Biochemist: The target is an ABM domain-containing protein from a Chloroflexota bacterium.

Target sequence: MIVRALRLRVARPRVATFNALMRRQLALMREQPGLIYVRLARRILGDGGEEAILFEEWADADSLYAWVGPRLTEPRLVAGARELTEEIAVAHYEMLPEEGERDDAVDDQLPADVATPEFEGRAPGG

Starting minibinder: MSREEEILQASIVLARVYYRKYRKTMSPEEIREKLERKEIFKELQKVFKKNPRAREIYESYVR

Structural biologist: All the structures and binding outcomes here come from computation, not measurement.

Biochemist: Can the first trial, V13R/R16H in the binder, be regarded as beneficial?

Structural biologist: No, it is predicted to be very detrimental. In the binder's first helix, V13 sits against the target's I2, H92, Y93 and E94, and R16 forms a salt bridge with E94. The variant has no reliable placement. Crowding by arginine or loss of the bridge could be responsible.

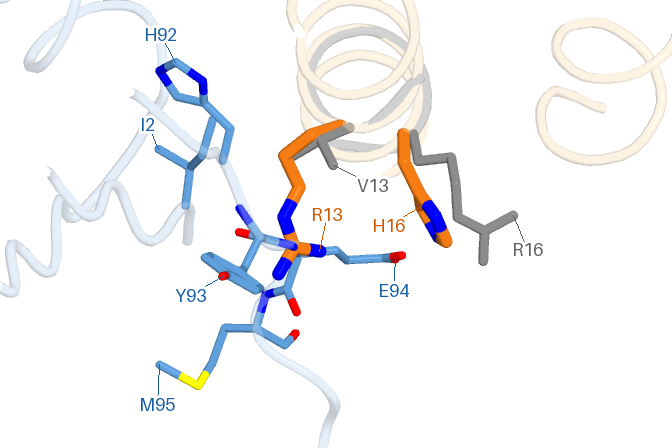
V13R/R16H overlaid on the earlier pose, with old side chains gray, new ones orange, and target residues I2 and H92 to M95 blue. Dashes in these pictures mark polar contacts in a single prediction; some don't hold up in repeat predictions, and the text doesn't count them.

Biochemist: Should I expect Q9R/K38F to leave binding intact, or change it?

Structural biologist: Expect a change for the worse. The binder's Q9 touches target A91 and hydrogen-bonds to the backbone of H92, while K38, in a binder loop, rests on target Y65. The variant's position is uncertain, and I cannot separate the swaps.

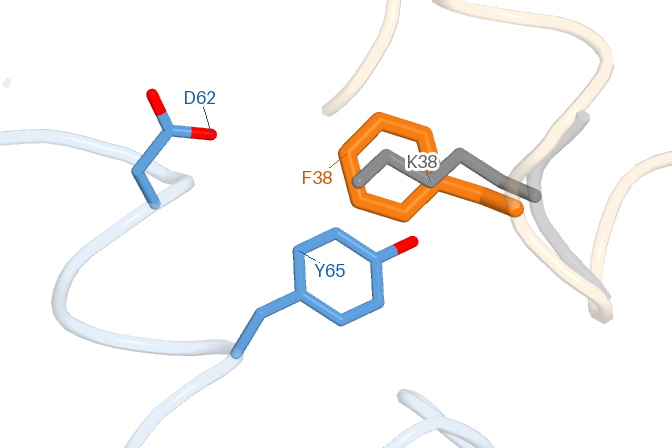
K38F overlaid on the earlier pose near target D62 and Y65.

Biochemist: Is A10L/V17W a poorer binder than the working design?

Structural biologist: Yes, far poorer in the prediction, with no dependable pose. The binder's A10 lies against target H92, and V17 against I2. Both swaps add bulk to the contact face, which may keep the helix from seating.

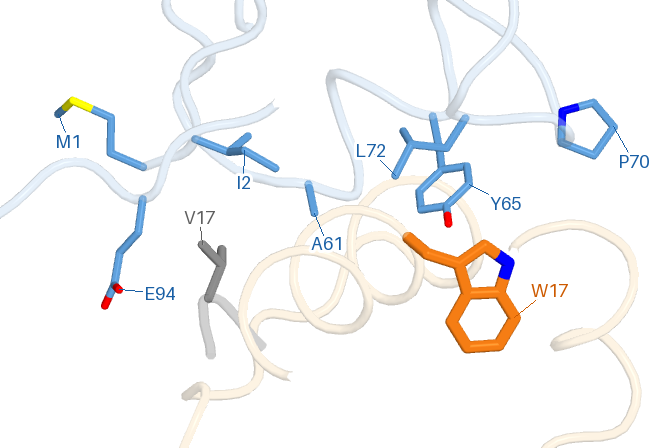
V17W overlaid on the earlier pose, with target residues including M1, I2, A61 and E94.

Biochemist: Tell me plainly whether V13I alone helps or harms.

Structural biologist: It harms predicted binding severely. Isoleucine adds just one carbon where valine meets target I2 and H92 to E94, yet the complex no longer settles convincingly. The fit may be tight in this design.

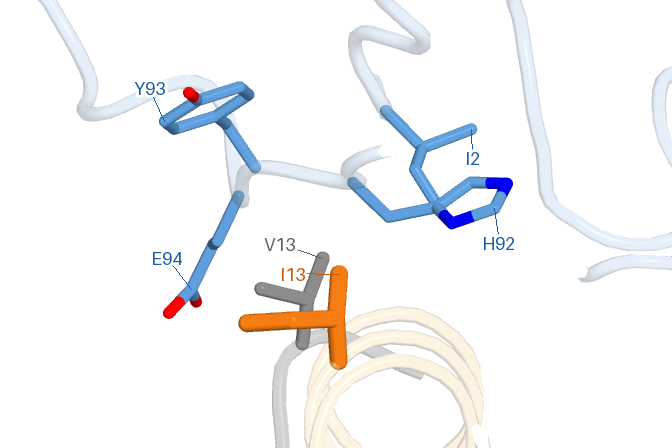
V13I beside target I2, H92, Y93 and E94.

Biochemist: Explain what R3Q/V17M does.

Structural biologist: It impairs modelled binding. The swaps replace the binder's R3, which hydrogen-bonds to target T73, and put a longer, floppier chain where V17 meets I2. With no trustworthy pose, either could be the cause.

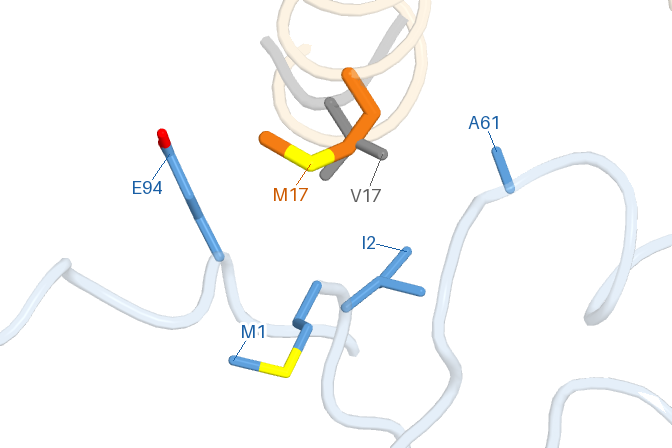
V17M near target M1, I2, A61 and E94.

Biochemist: Can L14F be counted as beneficial?

Structural biologist: Yes, it is predicted to be, and it becomes the working design. Leucine, in the first helix, contacts only target Y65, whereas phenylalanine reaches A61, Y65 and L72. The broader ring plausibly fills this hydrophobic patch better.

The binder also shifts. Its A10 gains target L72, V17 gains D60, and K21 forms a salt bridge with D62, while the hydrogen bonds from R3 to T73 and Y18 to D62 disappear.

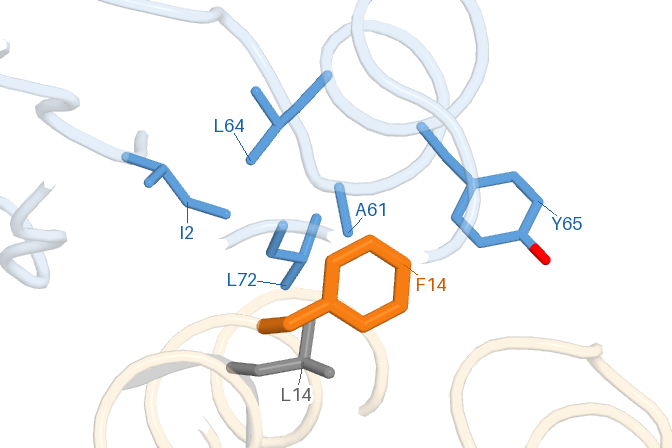
L14F among target I2, A61, L64, Y65 and L72.

Biochemist: Should I expect K38M to change binding?

Structural biologist: No, expect it to stay about the same. Methionine rests on target Y65 as lysine does, suggesting that this contact needs the hydrocarbon chain more than the charge. The working design keeps K38.

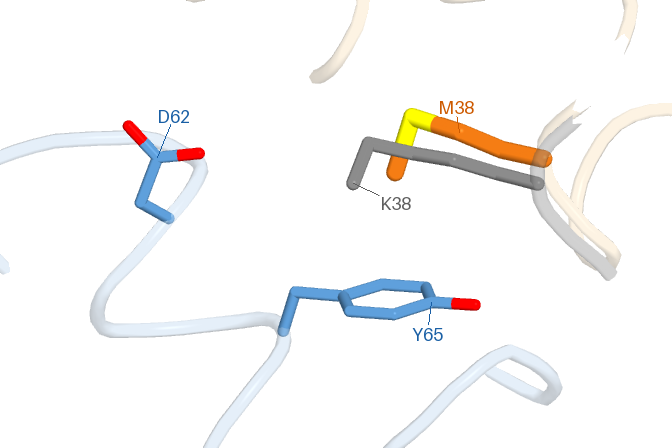
K38M beside target D62 and Y65.

Biochemist: Is E43S a poorer binder?

Structural biologist: No, it is predicted to be roughly equivalent, and is not carried forward. E43, in the binder's third helix, forms a salt bridge with target R71, while serine makes no lasting contact. That bridge seems dispensable.

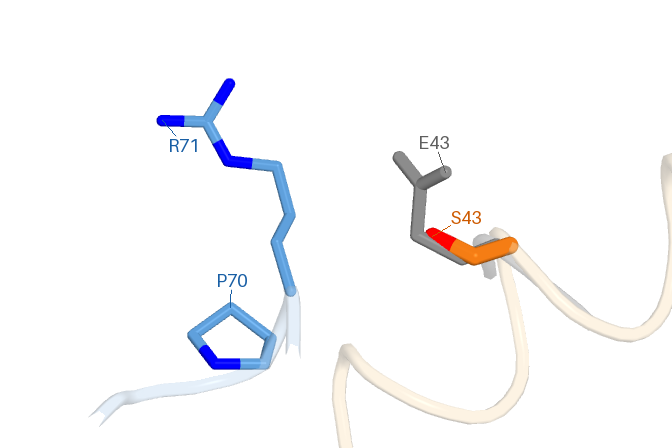
E43S near target P70 and R71.

Biochemist: Does S11V/R16I help or harm?

Structural biologist: Neither, really, in the prediction, so the working design stands. The binder's S11 has no steady partner, and valine only grazes target L72. I16 gives up the salt bridge and just brushes target E94, while binder E43 gains contact with R71. Either the bridge matters little or the other changes offset its loss.

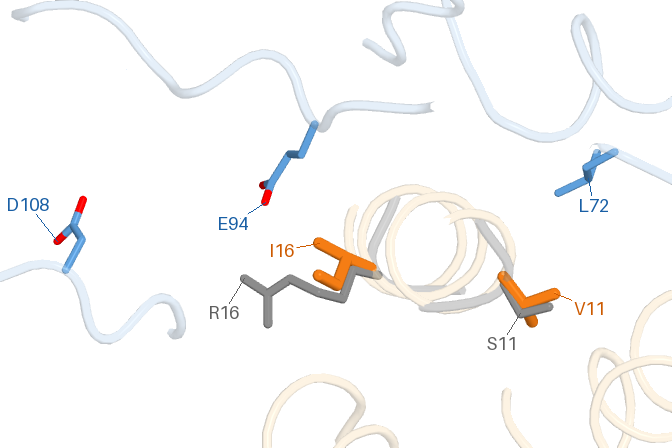
S11V/R16I with target L72, E94 and D108.

Biochemist: What does K21N do to binding?

Structural biologist: It enhances predicted binding and joins the working design. Lysine, late in the first helix, forms salt bridges with target D60 and D62. Asparagine still lies against D60 but hydrogen-bonds to the backbone of A61, and binder V17 moves from target D60 to M1. A short amide meeting the backbone may locate the helix more precisely than a flexible charged chain, even beside acidic residues.

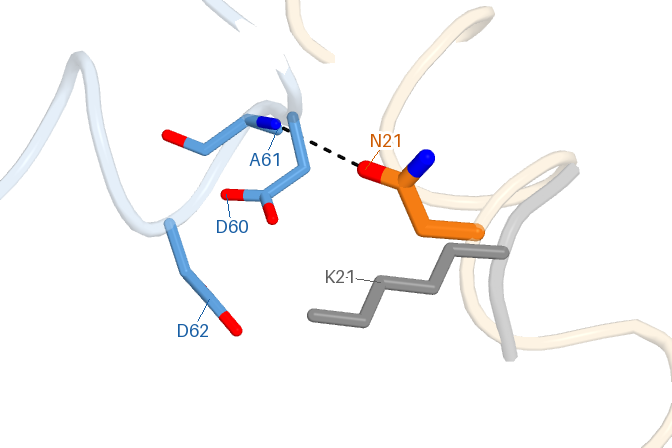
K21N beside target D60, A61 and D62.

Biochemist: Can F14K be regarded as beneficial?

Structural biologist: No, it is computed to be very detrimental, leaving no credible pose. A charged chain replaces the ring against target A61, Y65 and L72, and probably suits that hydrophobic surface poorly.

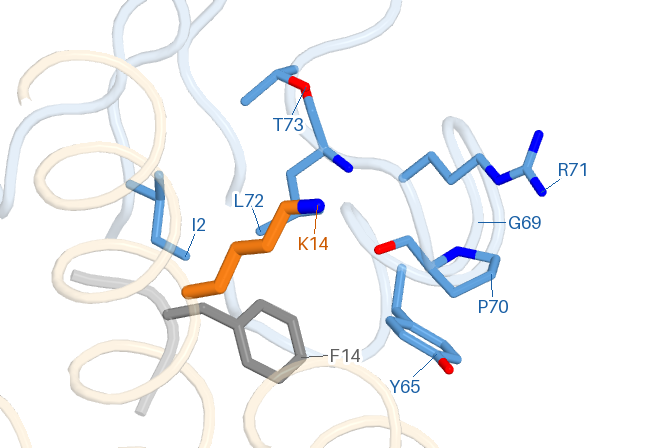
F14K overlaid on the earlier pose, with target residues including I2, Y65 and L72.

Biochemist: Would F14L leave binding intact, or change it?

Structural biologist: It changes predicted binding greatly for the worse. Leucine keeps target Y65 but loses A61 and L72. Binder V17 also loses target M1, and I40 loses its packing against Y65 and P70, although Q9 gains contact with H92, including a backbone hydrogen bond. Hydrophobicity alone seems insufficient without the ring's reach.

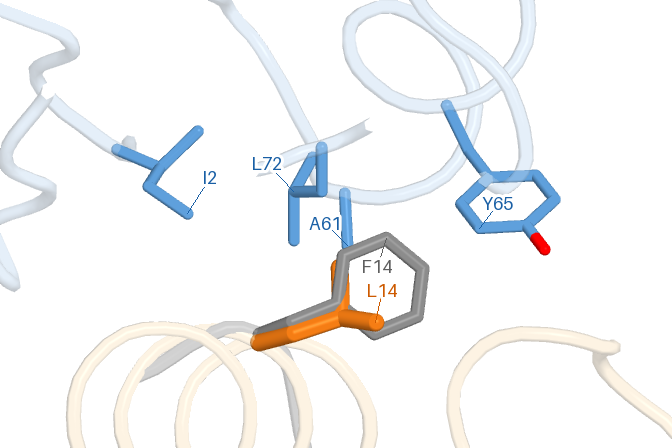
F14L among target I2, A61, Y65 and L72.

Biochemist: Is A10F a poorer binder than the working design?

Structural biologist: Yes, a far poorer one as modelled. Phenylalanine touches target L72 and H92 just as alanine does, but the binder loses R3's salt bridge with E74, V13's contact with I2 and R20's packing against E94. I infer that the ring props the helix out of position.

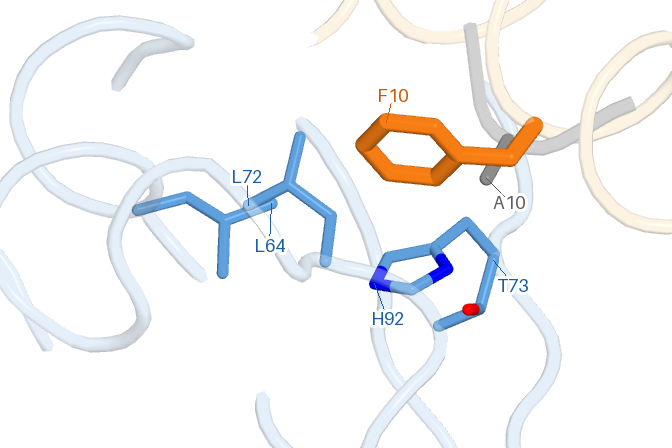
A10F near target L64, L72, T73 and H92.

Biochemist: Plainly, does V13I/I40M help or harm?

Structural biologist: It helps in the prediction, and both swaps enter the working design. I13 keeps valine's partners, target I2 and H92 to E94. M40, in the third helix, keeps isoleucine's packing against target Y65, P70 and L72 and its backbone hydrogen bond to Y65. These unchanged contacts do not explain the gain, and neither swap can take sole credit. Since V13I alone fares badly in the starting design, its effect apparently depends on M40, the earlier swaps, or both.

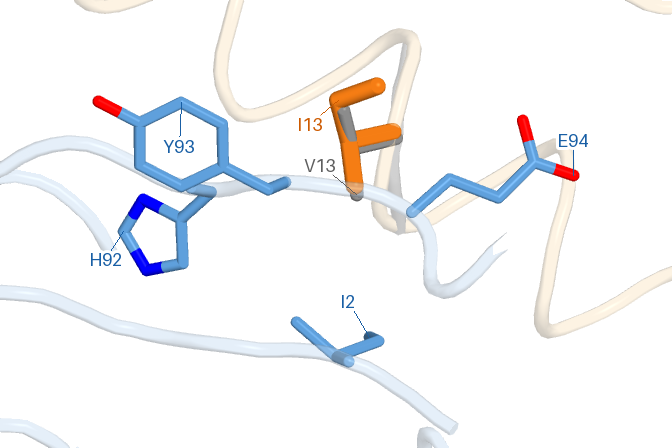
V13I against target I2, H92, Y93 and E94.

Biochemist: Explain what S11W/K24N does.

Structural biologist: It impairs predicted binding. Tryptophan only skims target L72, as serine does in this design, and binder loop position 24 has no steady contact either way. Binder R3 gains a hydrogen bond to target T73, but E39 and M40 lose their backbone hydrogen bonds to Y65. The bulky ring might disturb the third helix, though K24N could contribute.

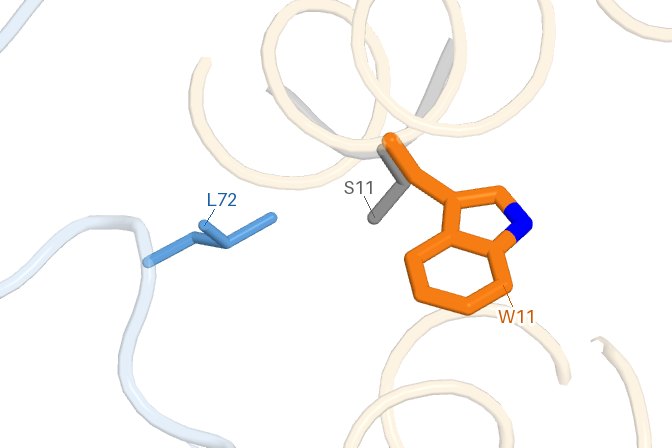
S11W near target L72.

Biochemist: Can A10M be considered beneficial?

Structural biologist: No, it is predicted to be detrimental. Methionine adds target T73 to alanine's partners, L72 and H92, and binder K38 gains a salt bridge with D62. Those gains do not explain the decline, but every larger residue tried here, alone or paired, fares worse, suggesting limited room.

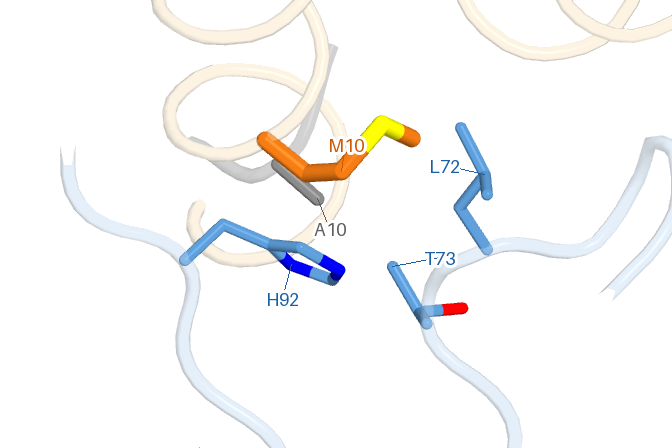
A10M beside target L72, T73 and H92.

Biochemist: Which design is best overall?

Structural biologist: The one carrying V13I/L14F/K21N/I40M. It is predicted to bind far better than the start, with a confidently modelled interface.

Final sequence: MSREEEILQASIIFARVYYRNYRKTMSPEEIREKLERKEMFKELQKVFKKNPRAREIYESYVR

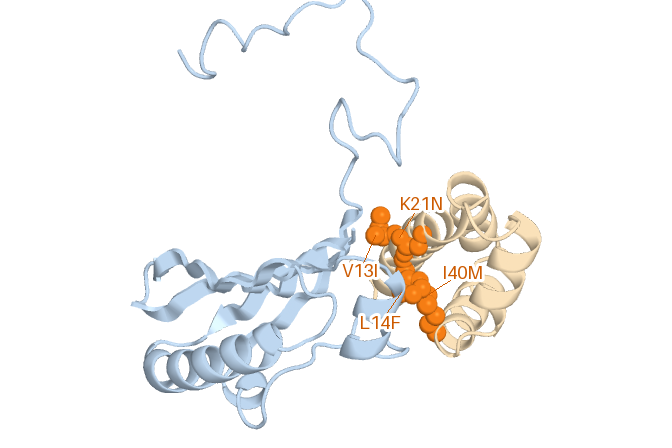
The final complex, with the target pale blue, the binder pale orange, and side chains that differ from the start as orange spheres.

Biochemist: What does this target want from a binder?

Structural biologist: The predictions favor a closely fitted hydrophobic face on the first helix. That means a broad aromatic ring at position 14 against target A61, Y65 and L72, a small alanine at 10 against L72 and H92, and a branched aliphatic residue at 13 against I2 and H92 to E94. Isoleucine suits position 13 in the final setting, alongside M40, which covers target Y65, P70 and L72. Valine remains at 17 by target M1 and I2, its larger replacements having fared worse in paired swaps.

Around that core, they favor a short amide at 21 that reaches the backbone of target A61, and perhaps backbone hydrogen bonds from binder 39 and 40 to Y65. Binder arginines pair with target acids, R3 with E74, R16 and R20 with E94, and R23 with D104, though none is shown to be essential, and the charges at 38 and 43 appear optional. The predictions argue against bulk at 10, leucine or lysine at 14, and assuming that more contacts mean a better fit.